The target is an RNA-binding S4 domain-containing protein from Actinomycetes, possibly a single domain of it.

Target sequence: MTGRCAAAGQDGPVDEIAVDERGIRLGQLLKVWGAVDTGGEVKALLEAGEVQVNGRPARGRGAQLRVGDVVAHGGRRVRLVAAPG

Starting nanobody (VHH), numbered sequentially rather than by an antibody scheme: QVQLVESGGGLVQAGGTLKLSCAASGSISRLKEMAWYRQAPGKQRELVASITNSGGTNYADSVKGRFTISKDNAENTLYLRMNSLKPEDTAVYYCKARRKIFFISTWYWGQGTQVTVSS

Predicted structure:
């Protein structure tokens, strides 16, 4: 019945970023993941509506993310995973 | 950011040989490890082989003696030479790279290349 989430090219593996139990803020994630080079670029990227968190448009650079969250941008996705102890 | 592009997959008869390539680009100077994984339909993705910056290699038991992982540091390209292919090797093969920055590990994946081994 529904094929909305099955867009072509989304079956492959998802990038991963290791965080501790405190997580990471979206702005820092975008820089570490390499979606942007500078903090100024973060604001512009978010205002364009091109970043999703868990399938919904991102709220802002200060959004707190934790293990299990998924961020999407530019046809790529990254999942937050637990850092090894 | 690290971009990984696999190539070299295809259809081959059992007993055949195939060589996969994975070209790495972007912020590749901090890569610590690269690997090949594979995923057959209905199965979990499994490690096939890995190689570290120092050249240390590791192989899954199911491919030892048949597959060889190597890396061309000048071209930043990872290879997997697959000999004596079996139908059980049929899978999508993925390139994976681990990068470490700001004490944070990030793993990047390629889009995959299909390998099909017919009887």
């Amino acid at each position: 019945m529904t094929g909305r989430c099955a867009a072509a090219g989304q079956d492959g593996p998802v990038d991963e970023i290791a965080v501790d139990e405190r997580g990471i803020r979206l702005g820092q994630l975008l820089k570490v993941w390499g979606a942007v080079d500078t903090g100024g670029e973060v604001k512009a990227l978010l205002e364009a509506g091109e970043v999703q968190v868990n399938g919904r448009p991102a709220r802002g650079r200060g959004a707190q993310l934790r293990v299990g969250d998924v961020v999407a941008h530019g046809g790529r996705r990254v999942r937050l995973v637990a850092a090894p102890g | 950011q690290v971009q990984l592009v696999e190539s070299g997959g295809g259809l081959v008869q059992a007993g055949g040989t195939l060589k996969l390539s994975c070209a790495a680009s972007g912020s590749i100077s901090r890569l610590k490890e690269m690997a090949w994984y594979r995923q057959a339909p209905g199965k979990q993705r499994e490690l096939v082989a890995s190689i570290t910056n120092s050249g240390g290699t590791n192989y899954a038991d199911s491919v030892k003696g048949r597959f060889t992982i190597s890396k061309d540091n000048a071209e930043n390209t990872l290879y997997l030479r697959m000999n004596s292919l079996k139908p059980e090797d049929t899978a999508v093969y993925y390139c994976k790279a681990r990068r470490k920055i700001f004490f944070i590990s990030t793993w990047y994946w390629g889009q995959g290349t299909q390998v099909t081994v017919s009887s």

Every structure and every change in binding described here was predicted by computer, not measured.

## Variant 1: Tyr108Met

Tyr108Met, in the binder's CDR3 loop, sent computed binding sharply down from the starting design, which remained the reference. The tyrosine had packed against target Asp15 and Trp33 and hydrogen-bonded to the Trp33 backbone. With methionine, the binder could not be placed reliably, suggesting that a flexible thioether was no substitute for a ring with a hydroxyl.

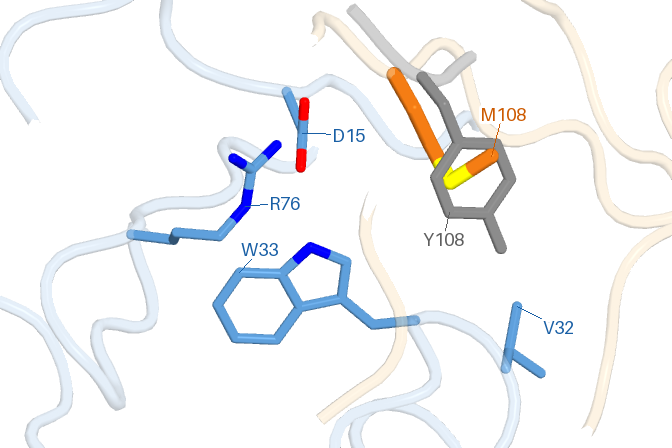
Tyr108Met, with the old side chain in gray, the new one in orange, and target Asp15, Val32, Trp33 and Arg76 in blue. Throughout, dashed lines are the polar contacts of just the one model drawn; the description keeps to bonds found in a majority of the models.

## Variant 2: Ile104Glu

Computed binding fell steeply with Ile104Glu, also in CDR3. The isoleucine had rested against target Ile17 and Val32, and the glutamate variant had no dependable binding geometry. A charge is costly to strip of water, which probably made it a poor partner for these nonpolar side chains.

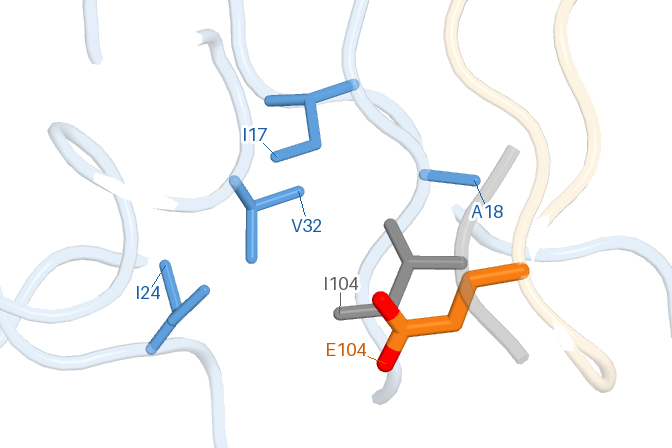
Ile104Glu laid onto the earlier design's pose, with target Ile17, Ala18, Ile24 and Val32.

## Variant 3: Ser105Trp/Tyr108Ala

The CDR3 pair Ser105Trp/Tyr108Ala brought computed binding far down. Binder Ser105 had shared a backbone hydrogen bond with target Ala18, while Tyr108 had engaged target Asp15 and Trp33. No convincing complex emerged afterward. Losing the tyrosine may have sufficed, as in variant 1, so the effect of the bulky tryptophan remained unknown.

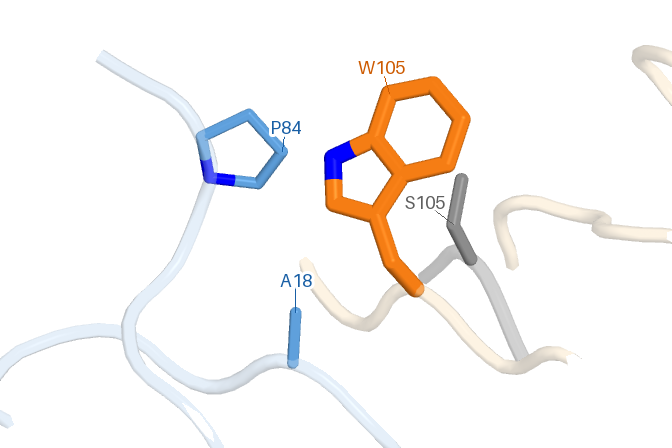
Ser105Trp with target Ala18 and Pro84.

## Variant 4: Thr106Val

With Thr106Val in CDR3, computed binding went up. Threonine had only grazed target Glu16, Ile17, Val32 and Trp33, whereas valine packed against Ile17 on a target strand and Val32 on a target helix. Exchanging a hydroxyl for a methyl preserved the branched shape and likely suited this hydrophobic patch better. This variant became the reference.

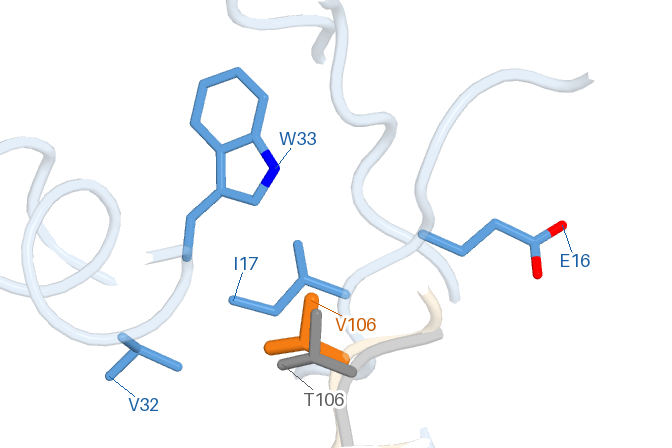
Thr106Val with target Glu16, Ile17, Val32 and Trp33.

## Variant 5: Trp107Tyr

Trp107Tyr, at the next CDR3 position, raised computed binding. Tyrosine kept both the backbone hydrogen bond and the packing with target Glu16, but gave up tryptophan's contact with target Ala18. Binder Gln3 gained contact with target Arg76, while binder Ile104 lost its packing against target Ile17 and Val32. The smaller ring may have let the binder settle differently, though these mixed changes did not clearly explain the gain. The new reference carried Thr106Val/Trp107Tyr.

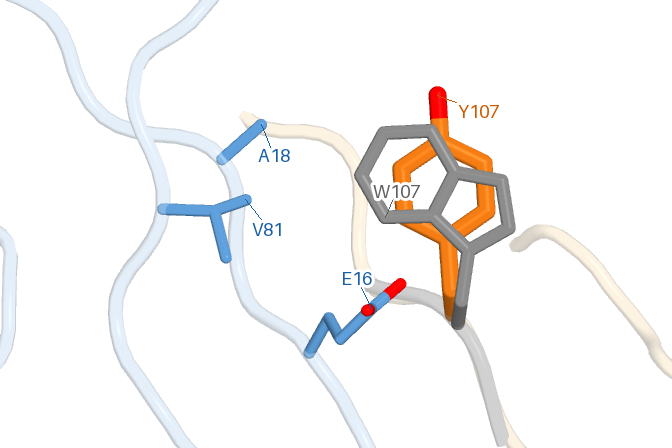
Trp107Tyr with target Glu16, Ala18 and Val81.

## Variant 6: Tyr108Ser

Computed binding went down with Tyr108Ser. Serine only brushed target Asp15 and lost both the packing and the hydrogen bond with target Trp33. Binder Gln3 and Val106 also came away from target Arg76 and Val32, respectively. Serine retained a hydroxyl, but apparently on too short a side chain to do the tyrosine's work.

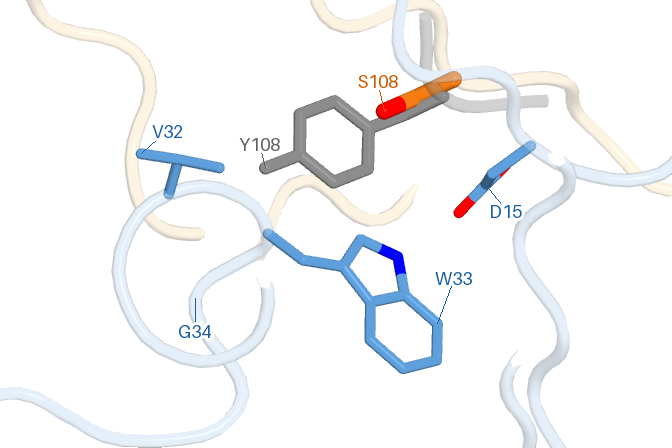
Tyr108Ser with target Asp15, Val32, Trp33 and Gly34.

## Variant 7: Ile101Tyr/Tyr108Ser

Ile101Tyr/Tyr108Ser lowered computed binding. At CDR3 position 101, tyrosine lay against target Val32 as isoleucine had, while binder Ser108 again hardly reached target Asp15. Binder Phe103 and Ile104 picked up target Arg22 and Ile24, respectively, and binder Gln3 left target Arg76. The added packing seemingly could not make up for the missing ring at 108.

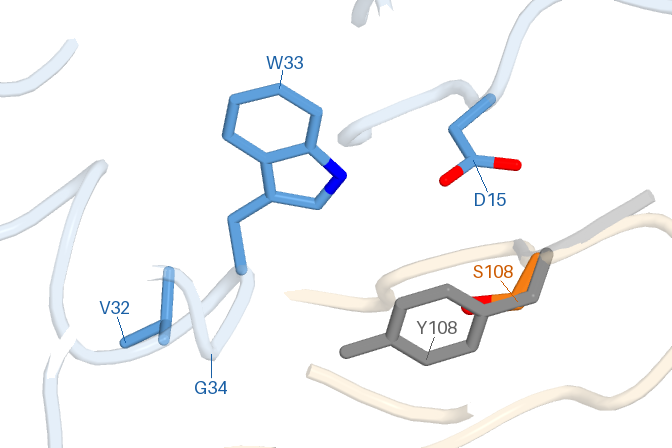
Tyr108Ser in the double variant, with target Asp15, Val32, Trp33 and Gly34.

## Variant 8: Tyr107Arg

Tyr107Arg took computed binding down. Arginine preserved the backbone hydrogen bond and packing with target Glu16 and even added a salt bridge to it. Target Val32 gained binder Ile104 but lost binder Val106, and binder Gln3 lost target Arg76. Exposed salt bridges often yield little because water competes for both charges, and this one may not have repaid the altered packing.

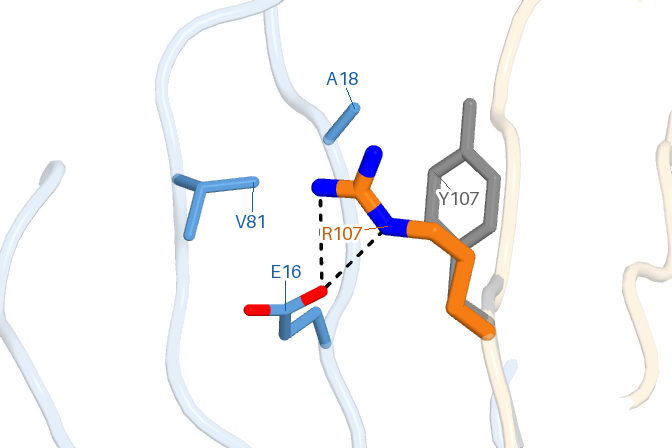
Tyr107Arg with target Glu16, Ala18 and Val81.

## Variant 9: Tyr107His

A drop in computed binding followed Tyr107His. Histidine made the same kinds of contact with target Glu16 as tyrosine, and the only loss was between binder Gln3 and target Arg76. Since tryptophan, arginine and histidine all did less well, tyrosine's particular size and shape may have fitted best.

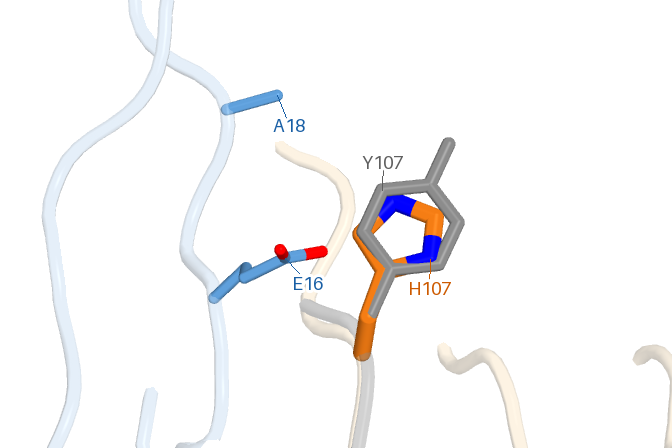
Tyr107His with target Glu16 and Ala18.

## Variant 10: Ser105Phe/Val106Ile

Computed binding went far down with Ser105Phe/Val106Ile. Phenylalanine kept the backbone bond to target Ala18, and isoleucine still met target Ile17 and Val32, but binder Tyr108 no longer packed against target Asp15. The extra bulk may have shifted the loop, although neither mutation could be blamed individually.

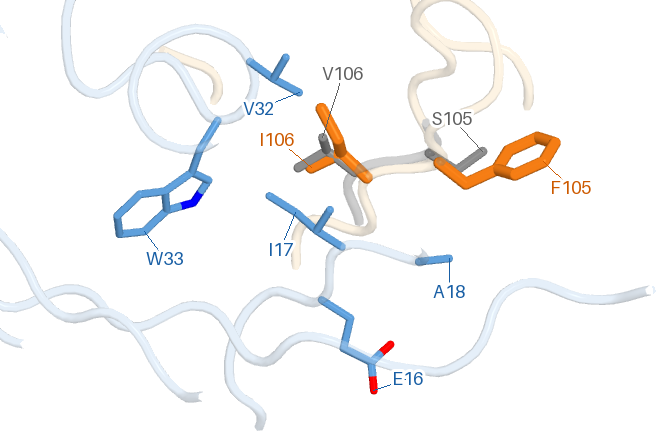
Ser105Phe/Val106Ile with target Glu16, Ile17, Ala18, Val32 and Trp33.

## Variant 11: Ser105Thr/Tyr107Pro

Ser105Thr/Tyr107Pro caused a large fall in computed binding. The original residues had paired, backbone to backbone, with Ala18 and Glu16 of the target strand, and the variant's placement became uncertain. Proline lacks an amide hydrogen and restricts the backbone, making it the likelier cause, but it was not tested alone.

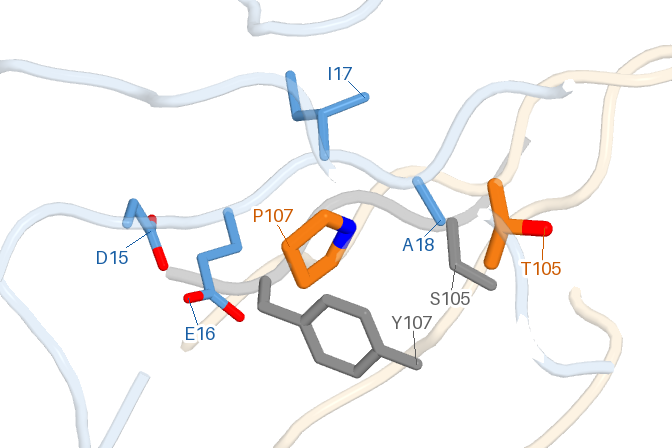
Ser105Thr/Tyr107Pro with target Asp15, Glu16, Ile17 and Ala18.

## Variant 12: Ser105Val

With Ser105Val, computed binding declined. The backbone hydrogen bond to target Ala18 survived, and binder Ile104 regained target Val32, so the contacts did not account for the result. One possibility was that this position preferred a polar side chain.

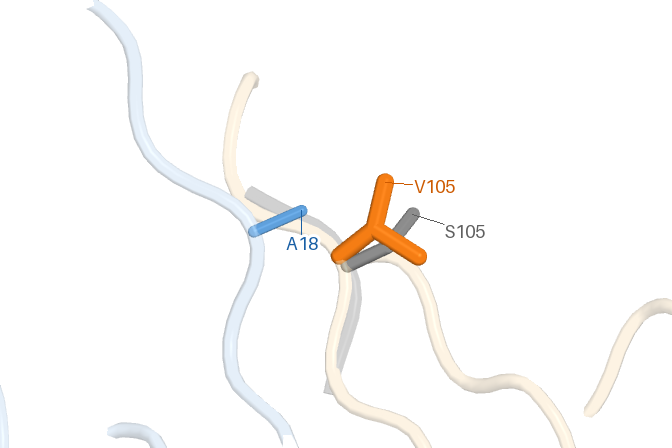
Ser105Val with target Ala18.

## Variant 13: Ser105Tyr

Ser105Tyr moved computed binding down. As with valine, the bond to target Ala18 persisted and binder Ile104 reached target Val32. The ring found no new packing of its own, consistent with a position that worked through its backbone and had little use for hydrophobic bulk.

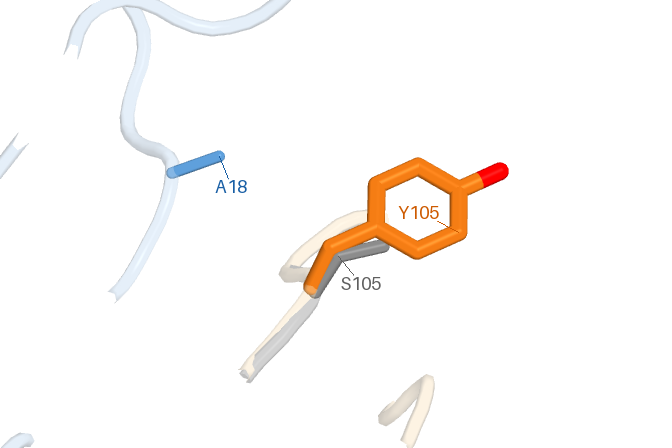
Ser105Tyr with target Ala18.

## Variant 14: Phe102Met/Ser105Asp

Computed binding rose with the CDR3 pair Phe102Met/Ser105Asp. Phenylalanine had made no lasting target contact, whereas methionine lightly touched target Gln28. Aspartate kept the backbone bond to target Ala18. Binder Ile104 gained target Val32, and binder Gln3 lost target Arg76. A small polar residue may have suited position 105, but either mutation could have produced the gain. Both joined Thr106Val/Trp107Tyr in the reference.

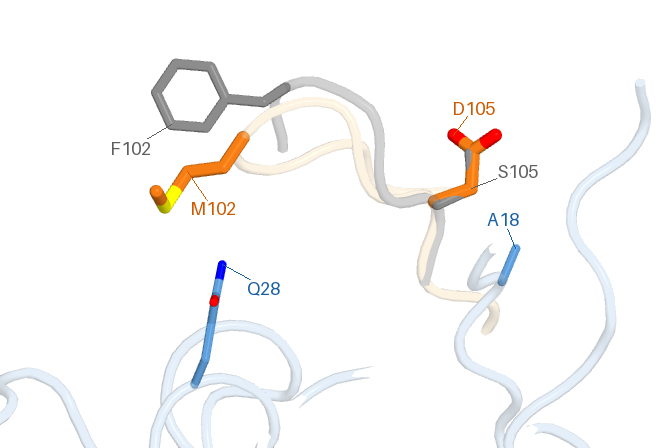
Phe102Met/Ser105Asp with target Ala18 and Gln28.

## Variant 15: Lys96Glu/Arg99Tyr

Lys96Glu/Arg99Tyr, early in CDR3, drove computed binding steeply down. Lysine's faint contact with target Glu16 disappeared, while tyrosine skimmed target Val32 much as arginine had. Binder Trp109 gained a hydrogen bond to target Glu16, but binder Gln1 and Val106 lost their packing with target Arg76 and Val32, respectively. Removing two positive charges and adding a negative one may have been unfavorable near the acidic target strand, though the two mutations were not separated.

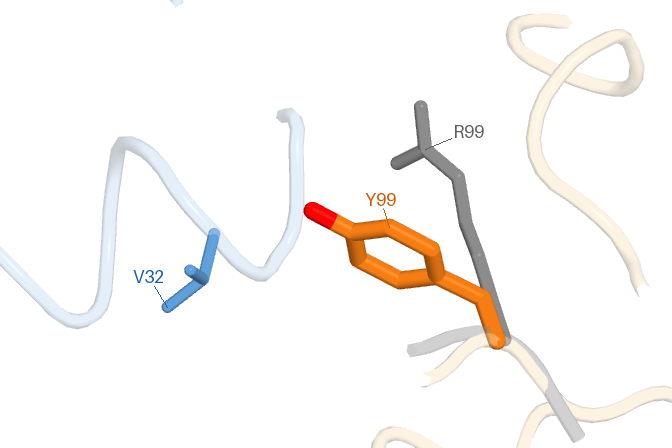
Arg99Tyr with target Val32.

## Variant 16: Ile101Val/Ile104Leu

Ile101Val/Ile104Leu left computed binding about level, and the reference was retained. Both positions packed against target Val32 before and after. This helix surface appeared to accept aliphatic side chains of somewhat different size and branching.

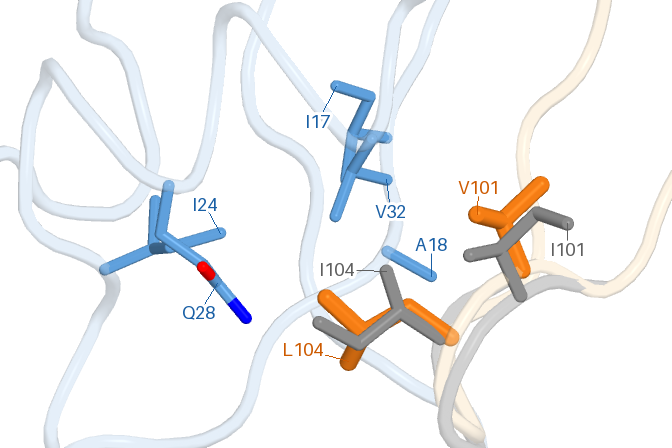
Ile101Val/Ile104Leu with target Ile17, Ala18, Ile24, Gln28 and Val32.

## Variant 17: Phe103Gly

Computed binding hardly moved with Phe103Gly, which was not carried forward. Neither residue at this CDR3 position held a persistent contact with the target, probably explaining why an entire ring could be removed at no evident cost.

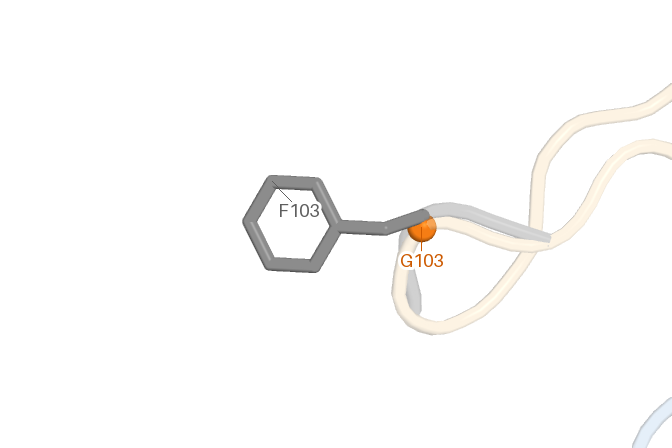
Phe103Gly, with no target residue near enough to be drawn.

## Variant 18: Tyr108Leu

Tyr108Leu reduced computed binding. Leucine still packed against target Asp15 but lost the packing and hydrogen bond with target Trp33. Binder Gln1 and Val106 also parted from target Trp33 and Val32, respectively, although binder Gln3 regained target Arg76. As with methionine, hydrophobicity alone seemed insufficient here.

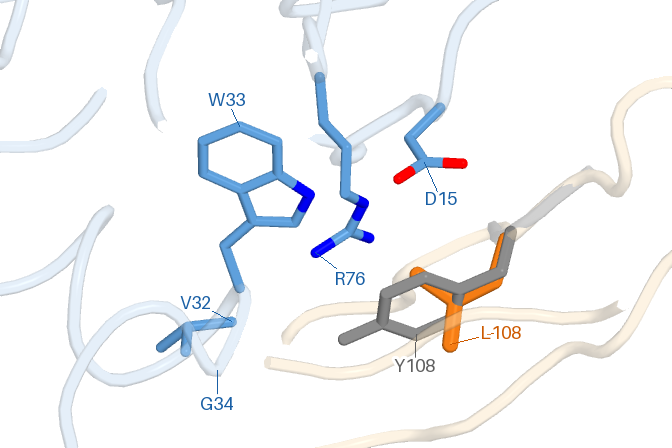
Tyr108Leu with target Asp15, Val32, Trp33, Gly34 and Arg76.

## Variant 19: Ile101Val

With Ile101Val alone, computed binding was essentially unchanged, and the reference stood. Valine maintained the contact with target Val32, suggesting, in agreement with variant 16, that isoleucine's extra carbon contributed little.

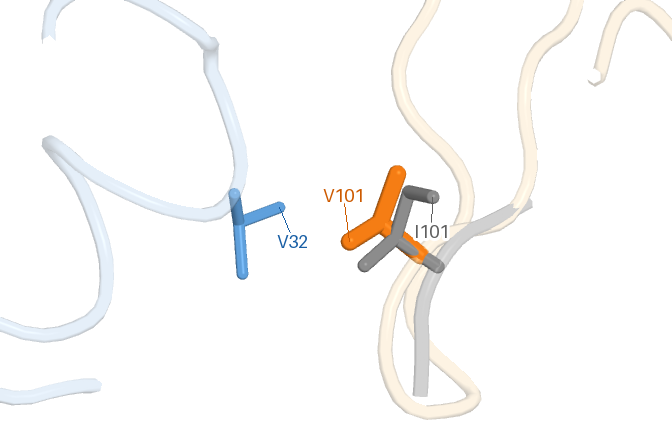
Ile101Val with target Val32.

## The final design and what the predictions favored

The best design was variant 14, carrying Phe102Met/Ser105Asp/Thr106Val/Trp107Tyr. Its computed binding was far above that of the starting nanobody, and its interface was predicted with confidence.

Final sequence: QVQLVESGGGLVQAGGTLKLSCAASGSISRLKEMAWYRQAPGKQRELVASITNSGGTNYADSVKGRFTISKDNAENTLYLRMNSLKPEDTAVYYCKARRKIMFIDVYYWGQGTQVTVSS

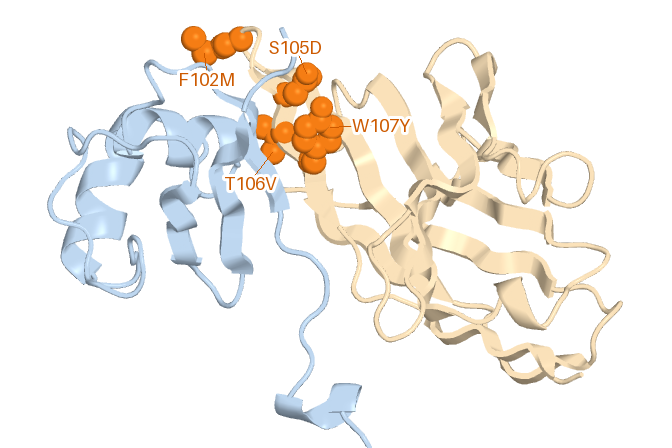
The whole final complex, with the target in pale blue, the binder in pale orange and the side chains that differ from the start as orange spheres.

The predictions favored a CDR3 that paired with the target strand while covering the neighboring hydrophobic patch. Binder positions 105 and 107 supplied backbone hydrogen bonds to target Ala18 and Glu16. Binder Val106 spanned target Ile17 and Val32, and binder Ile101 and Ile104 added packing on the latter. The framework also took part, though it was never mutated: Arg45, Tyr94 and Trp109 met target Pro13, Trp109 hydrogen-bonded to target Asp15, Gln1 lay against target Trp33, Gly34, Ala35 and Arg76, and Val2 hydrogen-bonded to that arginine.

Among the binder side chains tried, the predictions preferred tyrosine at 108, where it combined packing with a hydrogen bond to target Trp33, along with tyrosine at 107 and the small, nonpolar valine at 106. Position 105 did best with serine or, alongside Met102, aspartate. Positions 101 and 104 tolerated modest aliphatic exchanges, and 103 needed no side chain.

The predictions argued against replacing either tyrosine, putting a negative charge at 104, or adding hydrophobic bulk at 105. On the weaker evidence of paired mutations, they also discouraged proline at 107, enlarging 105 and 106 together, and giving up the positive charges at 96 and 99.